# Mutating a helical minibinder against a bacterial SnoaL-like protein

The target, a bacterial SnoaL-like domain-containing protein: MDDDARRAALQQHWDASDANDFEAEHDIYRDDAVLDYPQSGERIHGRRNIQESRFVQPNKKRFAVRRIIGGGDLWVTELVLTYDGMPSYVVSIMEFRDGAVAHETQYFGDPFDAAPSRAHLVERVDPTRSV

The starting binder, 94 residues long: MSVELTPRLREVLEILIESDGGDESREGNEAKIEFVQTADDNEAIGREMIRYLARRVSPERLDRIFRNVADHFGMFRRTVYRHLRRLLAEVEAE

Co-folded model of the target and the binder:
């Protein structure tokens, strides 16, 4: 599998996530894949358990990819997750082994207000748009 | 005429009332999941479920139910809570 194929698989994974197509969403993982949520200290072992954990989440969510960067076995996706008009900012770090994802780490960030103290130094941009 | 809740949805809501949404058994977790996902799929039913709760518990208990239900979803906690509060506001404006 080359980098173009891995990038396409990642895009398909996020499209499936956005569509709540849980079968297609989890095709990217090895059977023994591990998912880490460092912010909660949770680790999920195995593709089946990862898929089950996602079945039970809110289903009105929308995922939008900001960008996919990486090469070889290490890939990072920046996403915006929107639920009922409220965005969250997600970073997914995926490590491939033998053509499938062996390990994923996800971070979730809440929005916060622009800082008045640095307002004169910043350009304001739409944080929900792709890069 | 309002949308009638199925017997299963009434059972879900009674589980939430009994524990203020804090029951972490398999049954309690399934109730929280079904409540949120049903409201996601059909907001008219979501409003009817919230109306059912609002008629049976104080505003203070209702907010506790919403917070405990939302806490079940981890990283979705803030957004689930906000969604339930929005539906409640729509019910209250009727």
């Amino acid at each position: 599998m080359d980098d173009d194929a891995r990038r396409a698989a990642l895009q398909q994974h996020w499209d499936a996530s956005d569509a709540n197509d849980f079968e297609a969403e989890h095709d990217i993982y090895r059977d023994d894949a591990v998912l880490d949520y460092p912010q909660s200290g949770e680790r999920i072992h195995g593709r089946r358990n990862i898929q089950e954990s996602r079945f039970v989440q809110p289903n009105k969510k929308r995922f939008a990819v900001r960008r996919i960067i990486g090469g070889g076995d290490l890939w990072v996706t920046e996403l915006v997750l929107t639920y009922d008009g409220m965005p969250s900012y997600v970073v997914s770090i995926m490590e491939f082994r033998d053509g499938a994802v062996a390990h994923e780490t996800q971070y979730f960030g809440d929005p916060f207000d622009a800082a008045p103290s640095r307002a004169h130094l910043v350009e304001r941009v739409d944080p929900t748009r792709s890069v | 005429m309002s949308v009638e809740l199925t017997p299963r949805l009434r059972e879900v809501l009674e589980i939430l009332i009994e524990s203020d949404g804090g029951d972490e058994s398999r049954e309690g977790n399934e109730a929280k999941i079904e409540f949120v996902q049903t409201a996601d799929d059909n907001e008219a039913i979501g409003r009817e479920m919230i109306r059912y709760l609002a008629r049976r518990v104080s505003p203070e208990r209702l907010d506790r139910i919403f917070r405990n239900v939302a806490d079940h979803f981890g990283m979705f906690r803030r957004t689930v809570y906000r969604h339930l509060r929005r539906l409640l506001a729509e019910v209250e404006a009727e």

The site centered on the target's Phe55–Lys61 stretch and the neighboring Leu81–Ser88 segment, with Tyr37, Phe108 and Asp110 also taking part. The binder met it mainly with helices 2 and 5, helped by residues from helices 3 and 4 and a loop. Each variant was built on, and compared with, the best design so far, called the template. All structures and effects on binding are computed, so they are plausible estimates and not measurements.

## Asp40Arg

The Asp40Arg variant was predicted to bind much less tightly than the template. In helix 2, the binder's Asp40 had hydrogen-bonded to the target's Tyr83 and to the backbone of Asn59 and Lys60. Arginine gave no reliable pose, but a long cation is presumably a poor substitute for a compact hydrogen-bond acceptor beside a lysine.

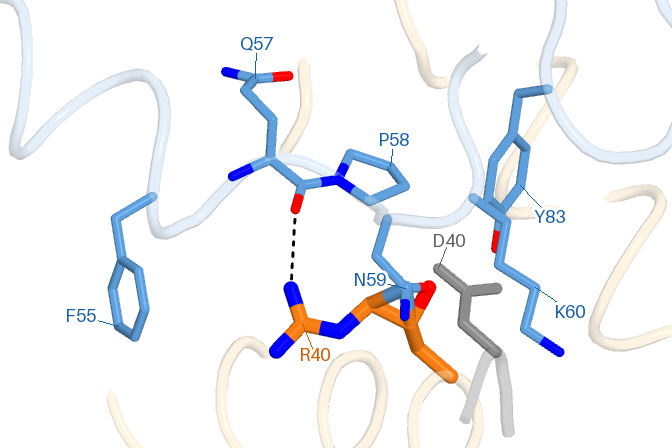
Asp40Arg with target Asn59, Lys60 and Tyr83, showing the old side chain in gray, the new one in orange and target residues in blue. The close-ups each come from a single predicted structure, whose polar contacts are dashed; the text follows the consensus of the predictions, so the two can differ.

## Arg86Phe

Arg86Phe rendered the binder far less potent in the prediction. The binder's Arg86, in helix 5, had formed a salt bridge with target Asp84, despite lying near the like charge of Lys60. The variant could not be placed with confidence, so the loss of that bridge is only a likely explanation.

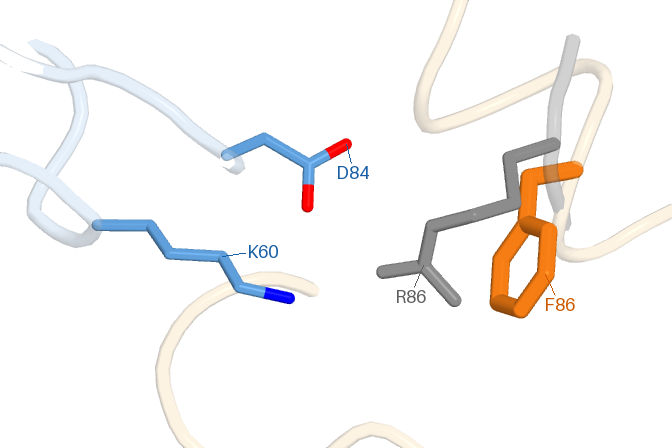
Arg86Phe with target Lys60 and Asp84.

## Thr79Gln

Relative to the template, Thr79Gln strengthened the modelled association. The helix 5 threonine had rested against target Tyr83 and Met86. Glutamine kept that packing and added hydrogen bonds to the target's Ser88 and Met86 backbone, apparently because its longer side chain could reach them. Although binder His83 lost its hydrogen bond to target Tyr83, this variant became the template.

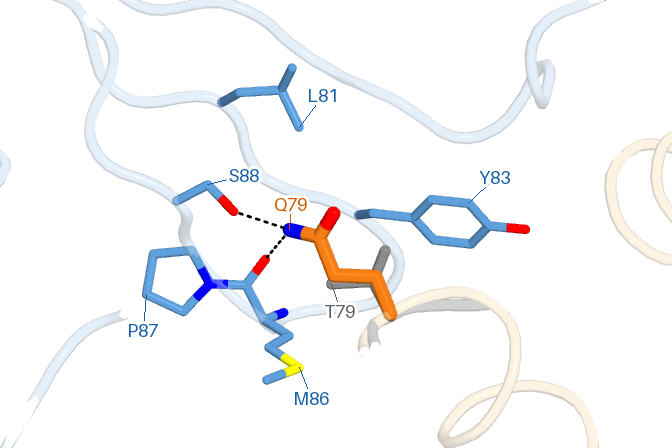
Thr79Gln with target Tyr83, Met86 and Ser88.

## Phe76Leu

All told, the Phe76Leu variant was expected to bind much more weakly. The binder's Phe76, in helix 5, had nestled among target Gln57, Pro58, Lys61 and Leu81, whereas leucine touched only Pro58. The smaller side chain probably left this pocket underfilled, and the template stood.

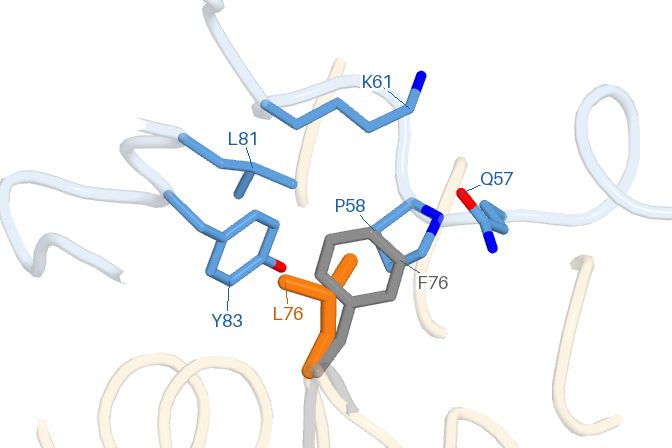
Phe76Leu with target Gln57, Pro58, Lys61 and Leu81.

## Asp40Ala/Met75Pro

Following Asp40Ala/Met75Pro, predicted binding was reduced. Alanine still touched target Tyr83 but could make none of the aspartate's side-chain hydrogen bonds. In the loop before helix 5, the binder's Met75 had lain against target Tyr37 and Phe108, and proline retained only Phe108. Either loss could have contributed.

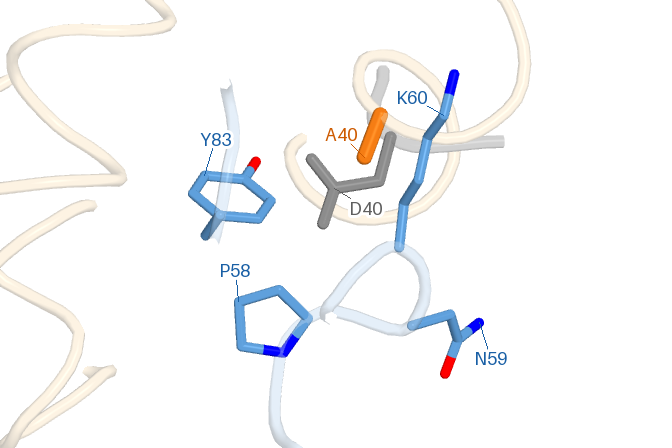
Asp40Ala with target Asn59, Lys60 and Tyr83.

## Ala44Asp/Arg82Phe

The Ala44Asp/Arg82Phe variant bound more tightly than the template in the model. Binder position 44, in helix 3, made no lasting target contact with either side chain. In helix 5, Phe82 gave up the arginine's hydrogen bond to the target's Asp84 backbone but stayed against Met86, a natural partner for an aromatic ring.

Elsewhere, binder Arg78 gained a hydrogen bond to the target's Pro87 backbone, and binder His83 recovered its bond to target Tyr83. Neither mutation was tested alone, and both were carried forward.

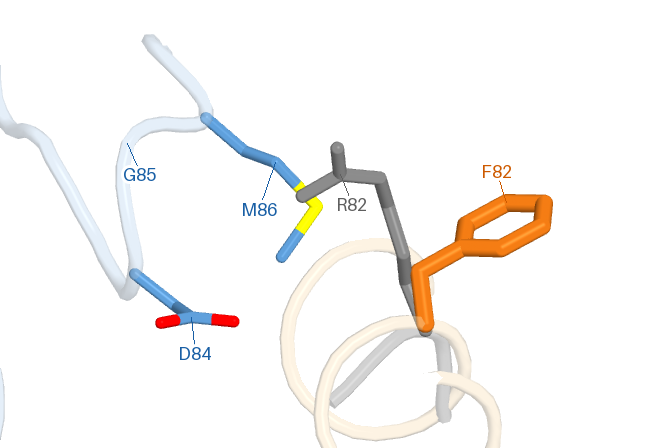
Arg82Phe with target Asp84, Gly85 and Met86.

## Gln37Arg/Met75Pro

Gln37Arg/Met75Pro left the binder with much lower predicted potency. In helix 2, arginine preserved the glutamine's hydrogen bonds to the target's Phe55 and Gln57 backbone and added one to Asn59. Pro75 still touched target Tyr37 and Phe108. However, binder Val36 left target Pro58 and binder Asp41 lost its bond to Asn59, hinting that helix 2 sat less well. The contacts hardly account for so large a drop.

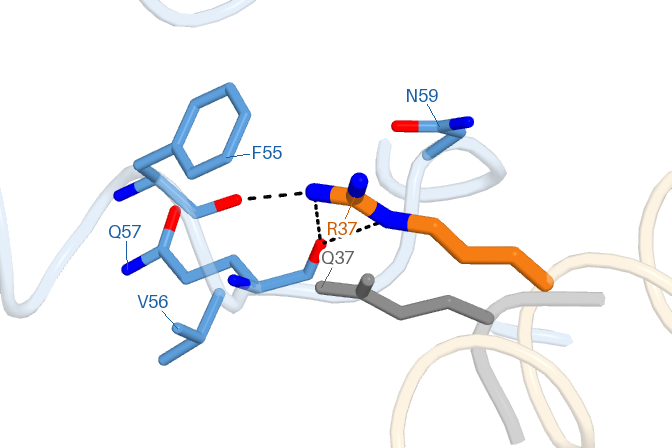
Gln37Arg with target Phe55, Val56, Gln57 and Asn59.

## Met75Pro/Phe76Leu

Compared with the template, Met75Pro/Phe76Leu weakened the computed association. Pro75 kept the methionine's partners, while Leu76 reached target Gln57, Pro58 and Leu81 but not Lys61. The binder's Asp41 and Glu43 also lost their links to target Asn59 and Lys60, respectively. Shrinking these adjacent side chains may have altered how the binder settled on the site.

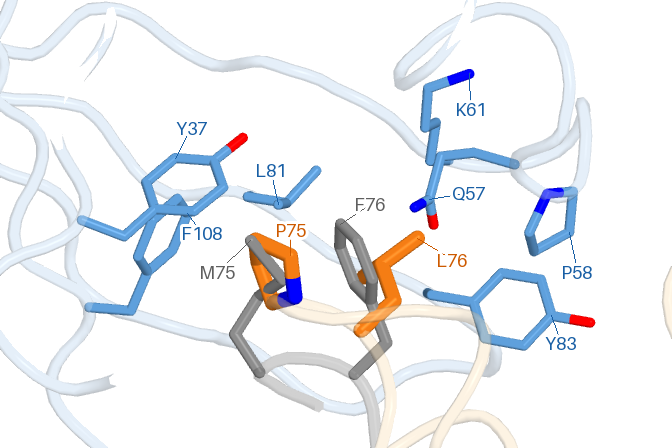
Met75Pro/Phe76Leu with target Tyr37, Gln57, Pro58, Lys61, Leu81 and Phe108.

## Glu24Val/Gln79Ala

Overall, the Glu24Val/Gln79Ala variant was predicted to bind far more weakly. Binder position 24, in a loop, had no persistent contact before or after. Ala79 still touched target Tyr83 and Met86 but lacked the glutamine's hydrogen bonds, and binder Arg78 lost its bond to the target's Pro87 backbone. Removing the amide is the more visible cause, though Val24 may have affected the binder's own fold.

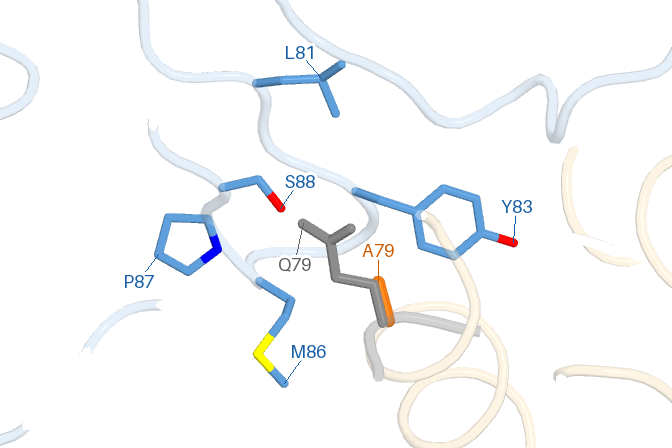
Gln79Ala with target Tyr83, Met86, Pro87 and Ser88.

## Glu43Lys

After Glu43Lys, modelled binding was reduced. The binder's Glu43, in helix 3, had formed a salt bridge with target Lys60 while sitting near Asp84. Lysine engaged neither steadily, suggesting that the attraction to Lys60 was worth more than relief from the nearby negative charge.

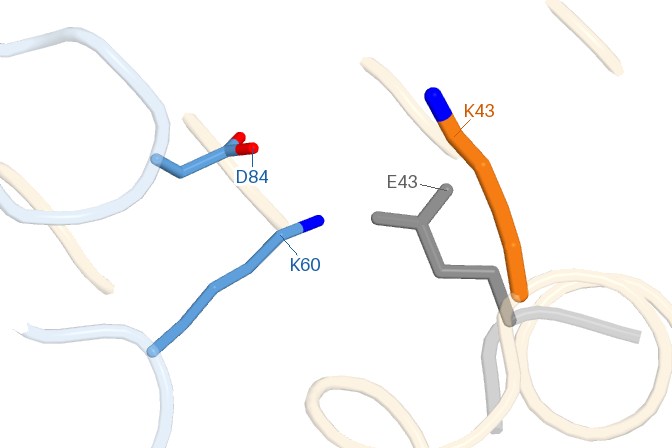
Glu43Lys with target Lys60 and Asp84.

## Glu43Ser/Gln79Leu

The Glu43Ser/Gln79Leu variant was expected to bind less tightly than the template. Ser43 only grazed target Lys60, with no salt bridge. Leu79 packed against target Tyr83 and Met86 as glutamine had, but could not hydrogen-bond to Ser88 or the Met86 backbone. Both mutations removed polar links, so their shares of the loss were unclear.

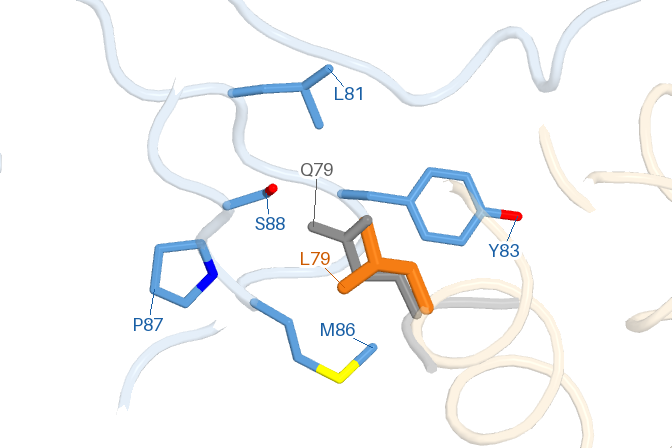
Gln79Leu with target Tyr83, Met86 and Ser88.

## Gln37Arg

Gln37Arg alone made the binder less potent in the prediction. Like glutamine, arginine bonded to the target's Phe55 and Gln57 backbone and leaned on Asn59, so the contacts offered no explanation. A longer, charged side chain may simply cost more to hold in place and strip of water.

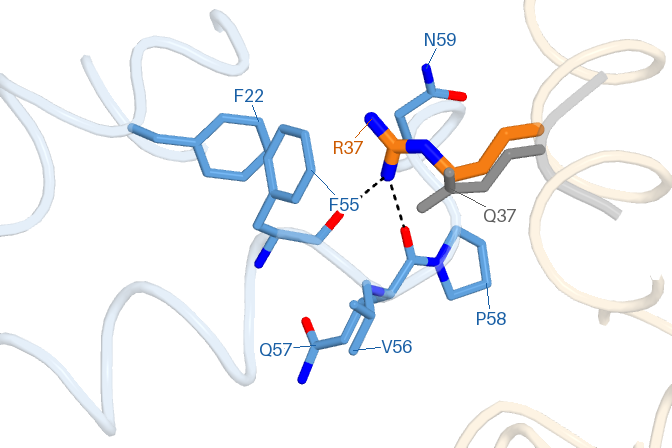
Gln37Arg with target Phe55, Gln57 and Asn59.

## Gln37Ser/Asp40Met

Against the template, Gln37Ser/Asp40Met greatly weakened the predicted association. Ser37 made no stable contact, and Met40 merely touched target Pro58. With binder Asp41 also losing its bond to target Asn59, helix 2 had shed its hydrogen bonding to this loop. Serine was presumably too short, and methionine too nonpolar, to maintain it.

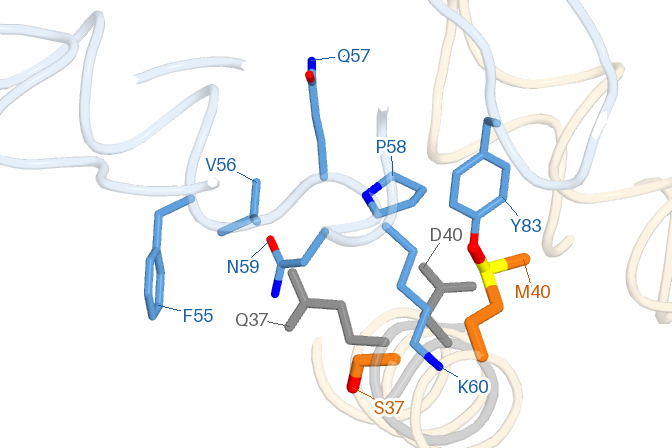
Gln37Ser/Asp40Met with target Phe55, Gln57, Pro58, Asn59, Lys60 and Tyr83.

## Phe73Tyr/Val80Phe

On balance, the Phe73Tyr/Val80Phe variant bound much more weakly in the model. In helix 4, Tyr73 added target Gln57 to the existing Pro58 contact, while in helix 5, Phe80 touched target Tyr83 as valine had. Meanwhile, binder Ile33 left target Val56, and binder Gln37 lost its bond to the Gln57 backbone. The combined bulk may have nudged helix 2 out of position.

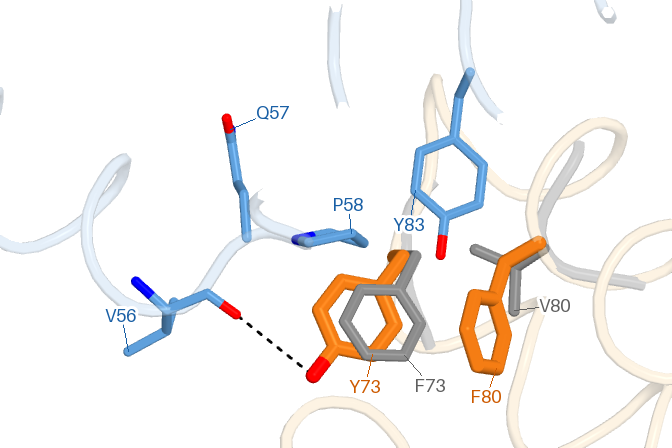
Phe73Tyr/Val80Phe with target Val56, Gln57, Pro58 and Tyr83.

## Phe76Leu

With Phe76Leu, now on the template carrying Asp44 and Phe82, computed binding was reduced. Leucine kept target Pro58, Lys61 and Leu81 but missed Gln57, and binder Gln79 lost its bond to the target's Met86 backbone. The penalty was milder than on the earlier template, yet in every setting leucine covered less of the pocket than phenylalanine.

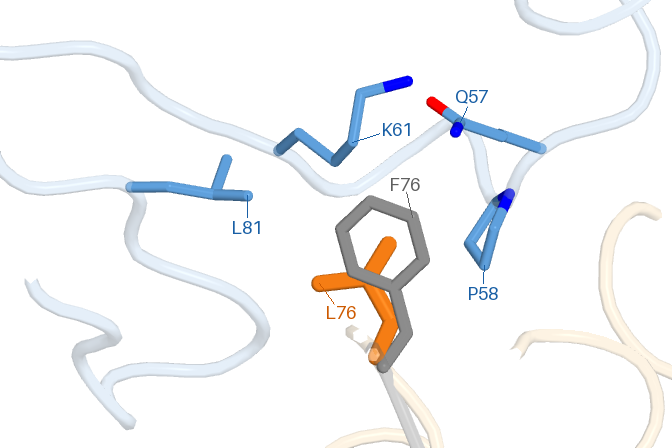
Phe76Leu with target Gln57, Pro58, Lys61 and Leu81.

## Met75Pro

The single Met75Pro variant was predicted to bind less tightly than the template. Proline touched target Phe108 but not Tyr37, and binder Arg78 no longer packed against target Asp110. Since other weakened Pro75 variants had kept the Tyr37 contact, proline's constraint on the loop backbone may matter as well as its shorter reach.

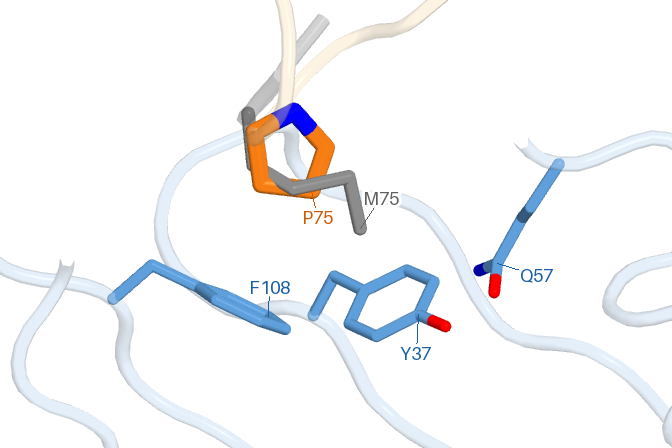
Met75Pro with target Tyr37, Gln57 and Phe108.

## Asp40Leu

Asp40Leu rendered the binder far less potent in the model. Leucine retained only packing against target Tyr83, and the salt bridge from binder Glu43 to target Lys60 also disappeared. Leucine resembles aspartate in shape, so the result points to the carboxylate as the feature this spot needed.

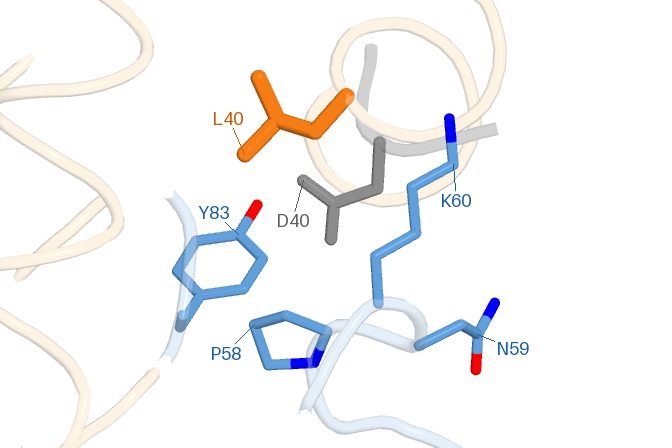
Asp40Leu with target Asn59, Lys60 and Tyr83.

## Val36Ile/His83Phe

Relative to the template, Val36Ile/His83Phe strengthened the predicted association. In helix 2, Ile36 kept the valine's contact with target Pro58. In helix 5, Phe83 lost the histidine's hydrogen bond to target Tyr83 but still packed against that residue and Asp84.

Binder Asp41 gained packing on target Asn59, while binder Arg78 lost its polar links to target Pro87 and Asp110. Slightly larger nonpolar side chains may have fitted more snugly, although neither mutation can be credited separately. Both were kept.

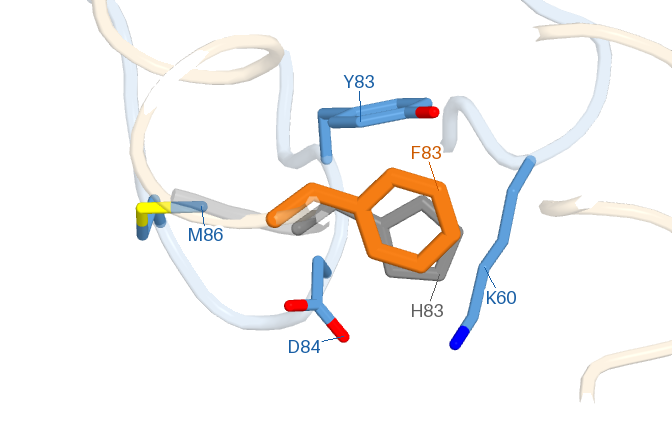
His83Phe with target Lys60, Tyr83, Asp84 and Met86.

## The final design

The best design combined Val36Ile, Ala44Asp, Thr79Gln, Arg82Phe and His83Phe. It was predicted to bind far better than the starting binder, with a confidently modelled interface.

Its sequence: MSVELTPRLREVLEILIESDGGDESREGNEAKIEFIQTADDNEDIGREMIRYLARRVSPERLDRIFRNVADHFGMFRRQVYFFLRRLLAEVEAE

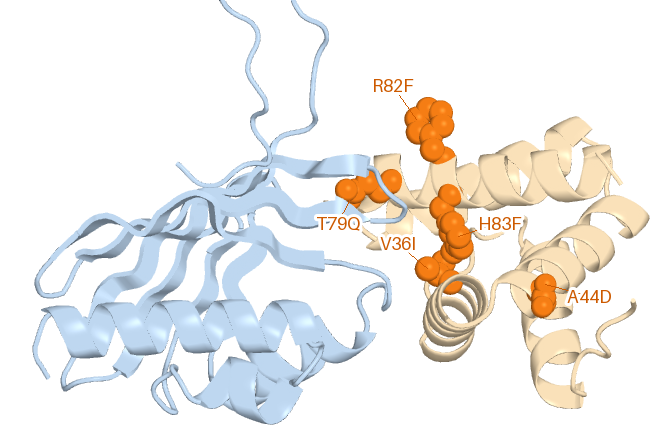
The final complex, with the target in pale blue, the binder in pale orange and the side chains that differ from the start as orange spheres.

## What this target wants from a binder

The predictions favor precise polar contacts around a hydrophobic center. On the binder, Gln37 and Asp40 should hold the backbone of the target's Phe55–Lys60 stretch, and Gln79 should reach target Ser88 and the Met86 backbone. An acid at binder position 43 suits target Lys60, and arginine at position 86 suits target Asp84.

For packing, the models favor the binder's Phe76 in the pocket by target Pro58 and Leu81, and its Met75 against target Tyr37 and Phe108. Binder Ile36, Phe82 and Phe83 fitted against target Pro58, Met86 and Tyr83, respectively, though each arrived as part of a pair.

The predictions argue against arginine at binder position 37, arginine or nonpolar residues at 40, charge reversal at 43, proline at 75, leucine at 76 and phenylalanine at 86. They also disfavor enlarging positions 73 and 80 together, and every variant that removed the amide from Gln79 was predicted to bind more weakly.